# Shaping an antibody against a DUF4258 protein

The target is a bacterial DUF4258 domain-containing protein, possibly just one domain of it. The site spans a helical face, neighboring strands and nearby loops, and the binder is an antibody Fv. Nothing here is measured: structures and binding effects alike are computational predictions.

Target: MTRIIYTVHAKERMAVRGITDQMVHEALEVPDERGIGYGSRTLAYRRFAQGRIKVVYVEEKEQIVVITVMWED

Starting Fv: VH: EVQLVESGGGLVKPGGSLRLSCAASGYSSEYYAIHWVRQAPGKGLEWIGYITNNGGYFHYNEKFKTRFTISVDKAKNSAYLQMNSLRAEDTAVYYCTRESNSIDSLAYWGQGTLVTVSS VL: DIQMTQSPSSLSASVGDRVTITCRASEDIYGSLAWYQQKPGKVPKLLIYDASTLVTGVPSRFSGTGSGTDYTLTISSLQPEDVATYFCQQDYRTNYTFGQGTKLEIK

This is the structural model for those sequences.
């Protein structure tokens, strides 16, 4: 299992937007879409009853660093 | 549409206090943050801090932490900037701003309110 | 705090010119960079977020590029209405610092 690290920024955005750790975990493990972001960023999308989230992360050798999380619309 | 309106600016003497208000309206999600940003005349933008609309989370630029306090009144959908021990260098236009649910950056800006600190 | 350094501080160009403005962060900000436009006498307006994504309604002559610590705003063909001061801002972590600004004028 790859280690998931949250930046302080990501945790702040999750708190502000009402997005839980479990939602992020599910989006990273079973996304309904993946994408390539600008630069080194990777995108994972997952739909929930409340809407679709976008997880922005960077893959490193032994960990995933979550940069931010937001609602897609 | 999201609208932000600042008020409470004016002339104040050094050492004085002033409270700015930011009234938010329009359609928005349940959770968002209100930021304060200032701009001295002819100068750049300076981030002051934010507070969430429910007051549960906040951060300050350390430069202002001892003299400025950000607060929120959820019932009035308003945020406030309390400024104490004002100095001449605090003279600026003060903006309230906010991000959107899908954009991390400051997507919405008010018109600004001018604070002048002068003897 | 993450320092944001813009270059140049001011710039004069002719209509139709390609204009570039750079922004350097003192540490990696992972593309968490915004560009704002402030026309004379107006409030700031968000142009670009996440380094390269244009806000809806922003003319396509504006673009953003960069990664790591080095980011660039480009205007492919300068128009008279682009006279403004441009600011970058990192929103990676608090304090969410702005660059000092770049004043763009028409020759």
């Amino acid at each position: 299992m790859t280690r998931i690290i949250y930046t302080v920024h990501a945790k702040e955005r999750m708190a502000v937007r009402g997005i839980t750790d479990q939602m992020v975990h599910e989006a990273l493990e079973v996304p309904d879409e993946r994408g390539i972001g600008y630069g080194s960023r990777t995108l994972a999308y997952r739909r929930f009853a409340q809407g679709r989230i976008k997880v922005v992360y960077v893959e490193e050798k032994e960990q995933i660093v979550v940069i931010t999380v937001m609602w897609e619309d | 549409e999201v609208q932000l309106v600042e008020s409470g600016g004016g002339l104040v003497k050094p050492g004085g206090s002033l409270r700015l208000s930011c009234a938010a309206s329009g359609y928005s999600s349940e959770y968002y943050a209100i930021h304060w940003v200032r701009q001295a005349p002819g100068k750049g933008l300076e981030w002051i801090g934010y507070i969430t609309n429910n007051g549960g989370y906040f951060h300050y630029n350390e430069k202002f932490k001892t003299r400025f306090t950000i607060s929120v009144d959820k019932a009035k959908n308003s945020a406030y900037l309390q400024m104490n021990s004002l100095r001449a260098e605090d003279t600026a236009v003060y903006y309230c701003t906010r991000e959107s649910n899908s954009i991390d950056s400051l997507a919405y800006w008010g018109q600004g309110t001018l604070v002048t600190v002068s003897s | 705090d993450i320092q944001m350094t813009q270059s140049p501080s001011s710039l004069s160009a002719s209509v139709g010119d390609r204009v570039t403005i750079t922004c350097r962060a003192s540490e990696d900000i992972y593309g968490s960079l915004a560009w704002y436009q402030q026309k004379p006498g107006k409030v700031p307006k968000l142009l670009i977020y996440d380094a390269s994504t244009l806000v809806t309604g922003v003319p396509s002559r504006f673009s953003g590029t960069g990664s790591g610590t080095d980011y660039t705003l480009t205007i492919s063909s300068l128009q008279p209405e682009d006279v403004a001061t441009y600011f970058c801002q990192q929103d990676y972590r608090t304090n969410y610092t702005f660059g000092q600004g770049t004043k763009l004028e028409i020759k």

Numbering runs sequentially along each chain. Antibody residues carry VH or VL, and unprefixed residues are the target's. Each variant is built on the best design so far, called the reference, and compared with it.

## VL beside Y38 and R41

VL G31 only grazes R41, while VL S52 rests against Y38. Does changing VL G to L at position 31 and S to A at position 52 leave binding unchanged?

No, predicted binding goes up, and this becomes the reference. VL L31 lies against Y38, G39 and R41, while VL A52 keeps the Y38 contact. Leucine's added surface may explain the gain, though neither change is tested alone.

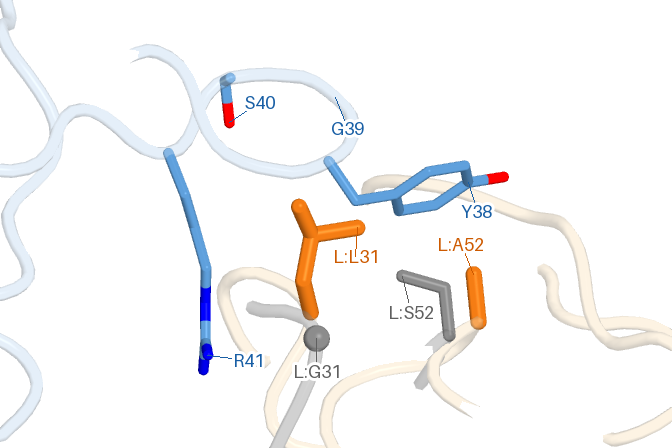
VL G to L at position 31 and S to A at position 52 near Y38 and R41, with old side chains gray, new ones orange and target residues blue. These views use one predicted model apiece and draw its polar contacts as dashes; a bond that most other predictions lack is treated as absent in the text.

VL S32 hydrogen-bonds to R41, and VL Y96 to H9 and E12. Does changing VL S to T at position 32 and Y to G at position 96 raise, lower or preserve binding?

It preserves predicted binding, so the reference stays. VL T32 keeps the R41 bond and meets H9, while VL T94 now touches E12, perhaps offsetting the lost tyrosine bonds.

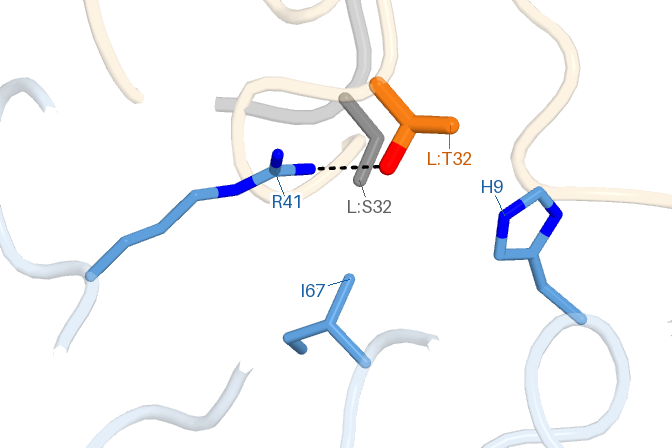
VL S to T at position 32, with H9, R41 and I67.

## Along the helical face

VH T52 sits against V16, and VH S102 skims R17 and M70. Does changing VH T to S at position 52 and S to D at position 102 cost anything?

No, modelled binding holds, and the reference stands. Serine still reaches V16 and the aspartate hardly engages, although VH N101 loses its backbone hydrogen bond with R17.

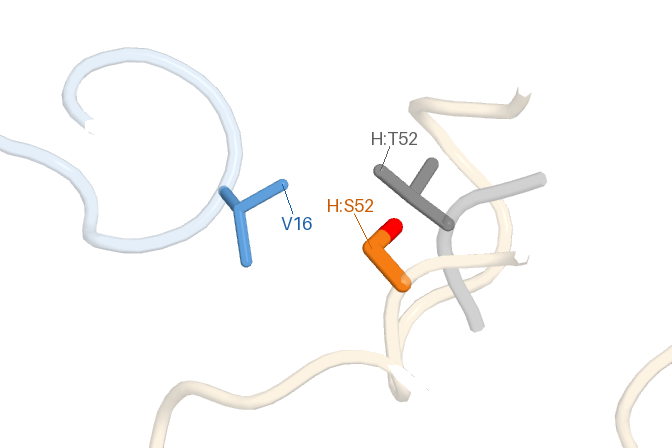
VH T to S at position 52, beside V16.

VH D104 hydrogen-bonds to H9 and T68, touches R13 and forms a salt bridge with R17. Is binding affected by VH D to L at position 104, together with T to H at position 52, the V16 contact?

It seems so: predicted binding weakens sharply, and both changes are dropped. No reliable pose emerges. Removing a negative charge beside arginines is a plausible cause, but the larger histidine could also contribute.

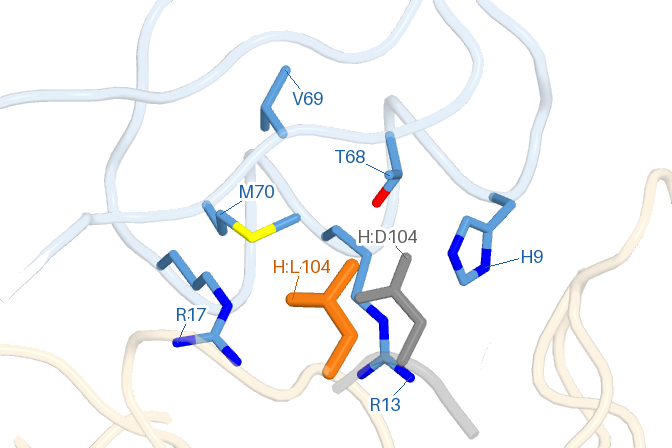
VH D to L at position 104, among H9, R13, R17 and T68.

VH Y50 leans on E12, and VH Y57 on A15. With VH Y to R at position 50 and Y to F at position 57, is binding stronger or weaker?

Much weaker in the prediction, so the reference stays. Arginine might seem a natural partner for E12, but the complex is too uncertain to show what goes amiss.

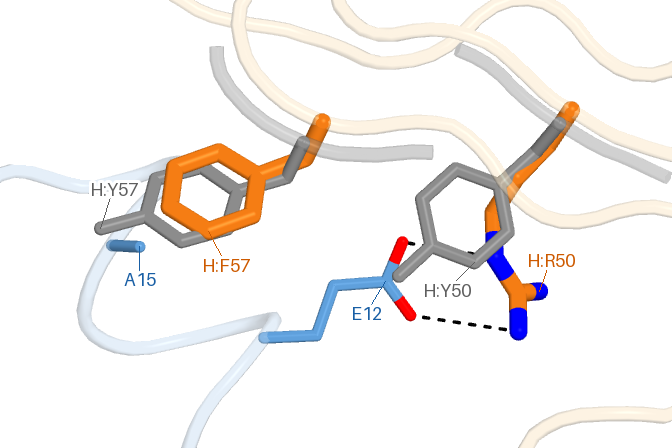
VH Y to R at position 50 and Y to F at position 57, with E12 and A15.

## The loops around T7, H9 and R17

VH N101 makes a backbone hydrogen bond with R17, and VL Y92 covers T7. Do VH N to Q at position 101 and VL Y to I at position 92 leave binding unchanged?

Yes, computed binding is about the same, and neither is kept. VH Q101 contacts W71 instead, while VL I92 retains T7 and bonds backbone to backbone with H9. An aromatic ring seems optional there.

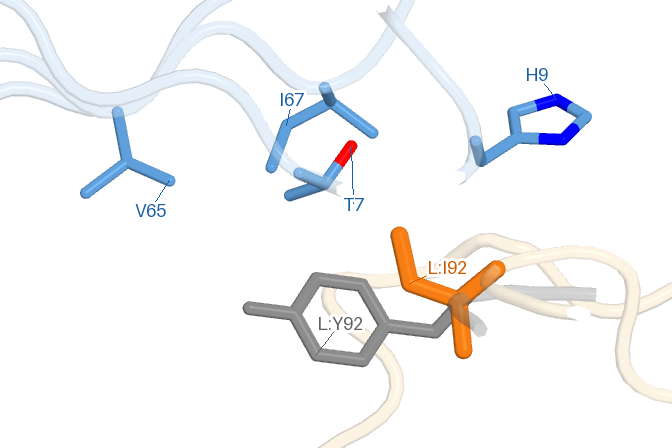
VL Y to I at position 92, near T7, H9 and I67.

VH E99 forms a salt bridge with R13. Does VH E to D at position 99, with VL Y to F at position 92 over T7, raise, lower or preserve binding?

It preserves predicted binding, leaving the reference in place. The shorter acid still reaches R13, and VL F92 touches T7 and I67. That apparently suffices, even as VH S100 and VH N101 lose their backbone bonds with R17.

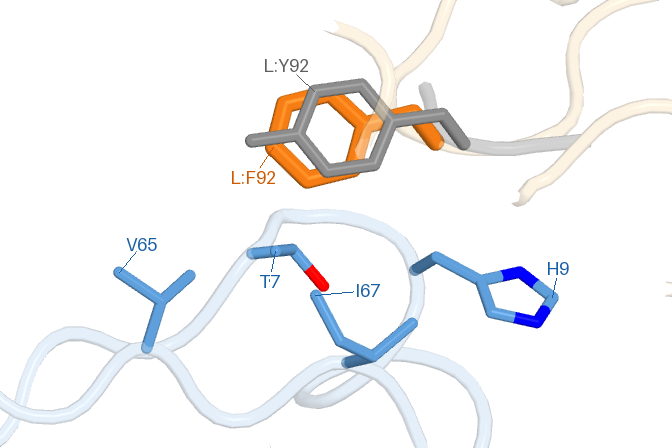
VL Y to F at position 92, near T7 and I67.

VH Y31 rests on V16, while VL Y96 bonds to H9 and E12. Do VH Y to L at position 31 and VL Y to T at position 96 cost anything?

Yes, predicted binding falls, and the variant is set aside without a dependable pose. Glycine was tolerated at VL 96, which casts suspicion on the VH change without settling the matter.

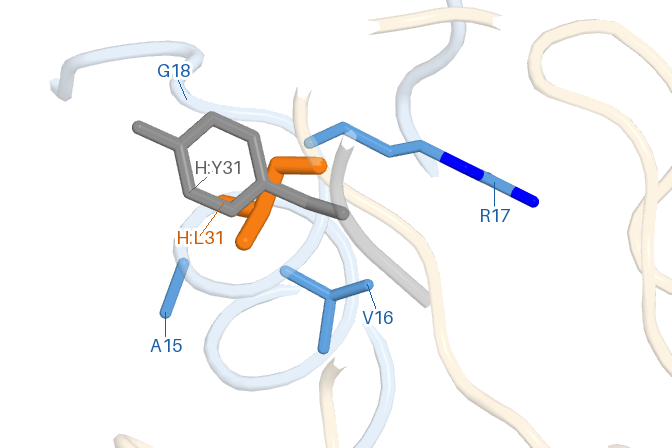
VH Y to L at position 31, beside V16 and R17.

Return to VH N101, bonded to R17, and VL Y92, against T7. Do VH N to M at position 101 and VL Y to A at position 92 affect binding?

They seem to: modelled binding weakens, and the reference stays. VH M101 meets W71, and VL A92 bonds to the H9 backbone but loses T7. The tolerated isoleucine and phenylalanine both reach T7, so alanine may be too small, though methionine could share the blame.

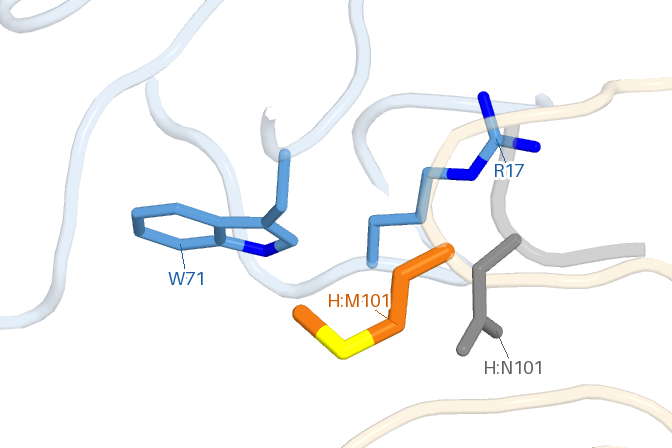
VH N to M at position 101, with R17 and W71.

VH D104 engages H9, R13, R17 and T68, whereas VL T94 has no lasting contact. Do VH D to Y at position 104 and VL T to R at position 94 reduce affinity?

Yes, predicted affinity drops steeply, and neither is kept. There is no trustworthy pose, but a bulky neutral ring probably substitutes poorly for a small acid here.

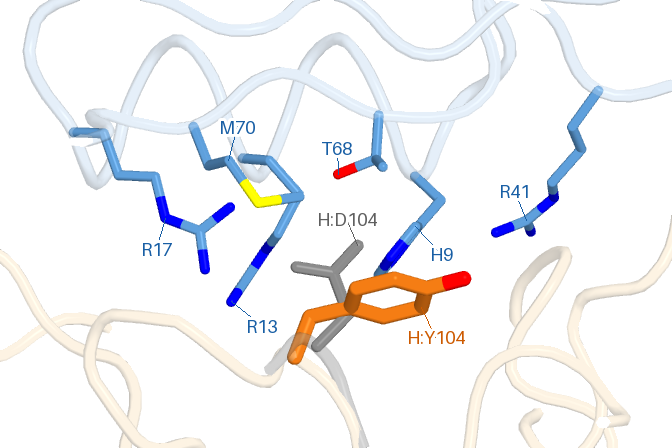
VH D to Y at position 104, overlaid on the reference pose near H9, R13, R17 and T68.

## Where the strands meet the helix

VL Y30 touches V58 and I67, hydrogen-bonds to E60 and makes a backbone bond with R41. VL S32 also bonds to R41. With VL Y to R at position 30 and S to I at position 32, is binding stronger or weaker?

Stronger, by prediction, and this becomes the reference. VL R30 forms a salt bridge with E60 while retaining R41 and I67, and VL I32 nestles against H9 and I67. Elsewhere, VH E99 gains a salt bridge with R17 and VL D50 loses its own with R41. Charge pairing and nonpolar packing may both help.

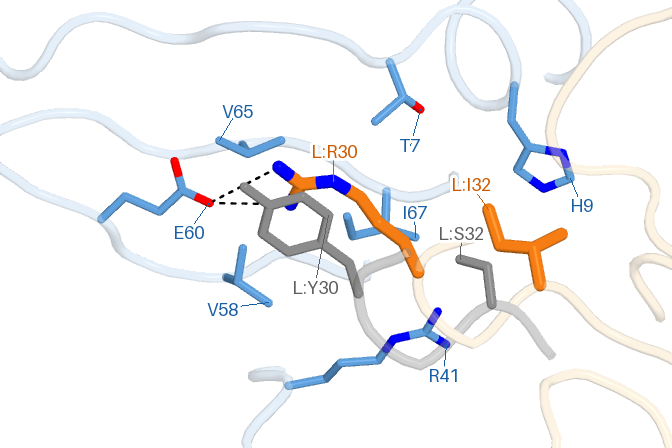
VL Y to R at position 30 and S to I at position 32, with H9, R41, E60 and I67.

VH N101 now lies against W71, their backbones bonded, while VL D50 only brushes Y38, R41 and M70. Do VH N to L at position 101 and VL D to L at position 50 leave binding unchanged?

No, computed binding goes down, and both are discarded. VH L101 keeps W71 and adds a backbone bond with R17, and VL L50 reaches T68. However, VH E99 loses its salt bridges with R13 and R17, which may outweigh those gains.

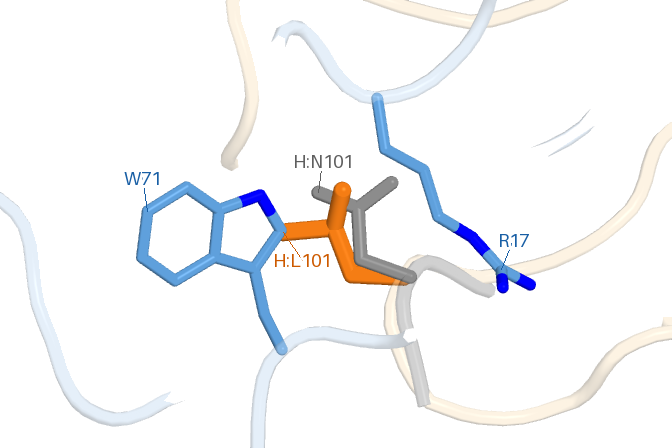
VH N to L at position 101, with R17 and W71.

VL A52 contacts Y38, and VL R93 grazes V8. Does changing VL A to L at position 52 and R to P at position 93 raise, lower or preserve binding?

It lowers predicted binding, so the reference stands. Leucine still meets Y38 and proline makes little contact, but hydrogen bonds vanish between VL G66 and Y38, VL Y96 and E12, and VH D104 and R13. Extra bulk or a stiffer loop may shift the fit.

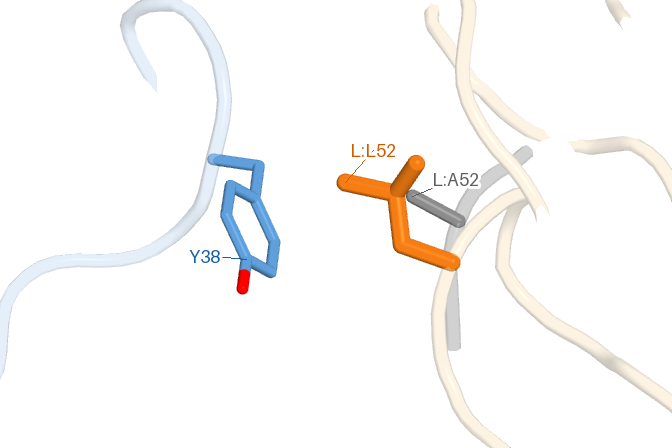
VL A to L at position 52, beside Y38.

VH D104 pairs with R13 and R17 and bonds to H9 and T68, while VL Y96 bonds to E12 and R13. Do VH D to W at position 104 and VL Y to M at position 96 cost anything?

Yes, the predicted loss is large, and the variant is dropped. Its pose is unresolved, but the result again suggests that this polar patch prefers a compact acid.

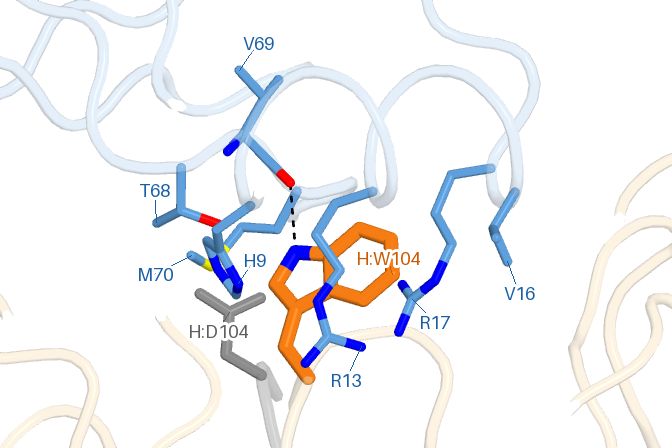
VH D to W at position 104, among H9, R13, R17 and T68.

## Around W71 and back to V16

Neither VH E30 nor VH F58 makes steady contact with the target. Does changing VH E to R at position 30 and F to K at position 58 affect binding?

It seems to: predicted binding improves, and this becomes the reference. VH R30 forms a salt bridge with D73, lies against W71 and hydrogen-bonds to the Q50 backbone. VL D50 also regains its salt bridge with R41. VH K58 remains unengaged, so arginine is the likelier contributor, though it is not tested alone.

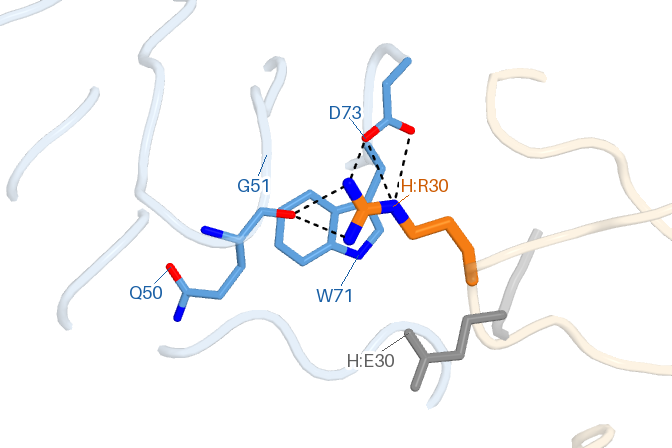
VH E to R at position 30 near Q50, W71 and D73, with the old binder overlaid on the new pose.

VH S102 skims M70 and W71, while VH D104 holds H9, R13, R17 and T68. Does changing VH S to M at position 102 and D to L at position 104 reduce affinity?

Yes, predicted affinity falls, and the reference stays. VH M102 touches E72, and VH L104 meets R17, T68 and M70. That packing apparently cannot replace the aspartate's hydrogen bonds and salt bridge. The pairing of VL D50 with R41 disappears too.

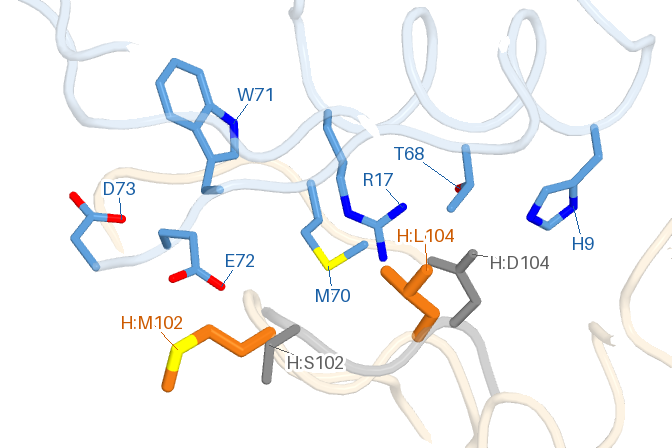
VH D to L at position 104 and S to M at position 102, with R17, T68, M70 and E72.

VH T52 rests on V16, and VL A51 scarcely reaches Y38. With VH T to S at position 52 and VL A to V at position 51, is binding stronger or weaker?

Neither: predicted binding is about equal, and the reference is retained. Serine keeps V16, valine meets Y38 and VL D91 pairs with R13, but VH Y50 loses E12 and V16. Gains and losses may cancel.

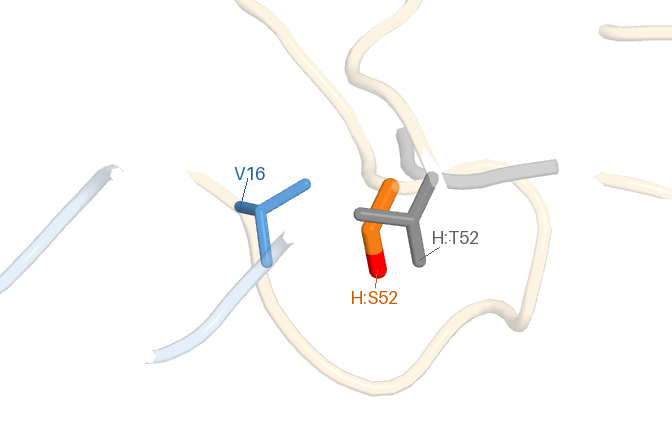
VH T to S at position 52, next to V16.

## What this target wants

The best design carries VL L31, VL A52, VL R30, VL I32, VH R30 and VH K58. It is predicted to bind far better than the start, with a confidently modelled interface.

Final Fv: VH: EVQLVESGGGLVKPGGSLRLSCAASGYSSRYYAIHWVRQAPGKGLEWIGYITNNGGYKHYNEKFKTRFTISVDKAKNSAYLQMNSLRAEDTAVYYCTRESNSIDSLAYWGQGTLVTVSS VL: DIQMTQSPSSLSASVGDRVTITCRASEDIRLILAWYQQKPGKVPKLLIYDAATLVTGVPSRFSGTGSGTDYTLTISSLQPEDVATYFCQQDYRTNYTFGQGTKLEIK

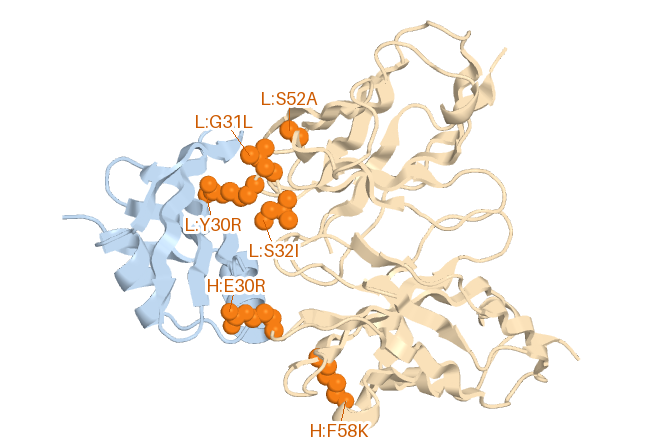
The final complex, with the target pale blue, the binder pale orange and changed side chains as orange spheres.

The predictions favor an acidic center: VH D104 against H9, R13, R17 and T68, supported by glutamate or aspartate at VH 99. At the edges they favor arginines, with VL 30 facing E60 and VH 30 facing D73. They also favor nonpolar packing, with VL L31 and a small VL A52 on Y38, VL I32 on H9 and I67, and a side chain at VL 92 large enough to reach T7. Serine or threonine suits VH 52.

They argue most consistently against large hydrophobic residues at VH 104. More tentatively, they discourage hydrophobic replacements at VH 101, leucine at VL 50, proline at VL 93 and replacing the VH tyrosines along the helix. Because every variant pairs its changes, each single-position preference remains an inference.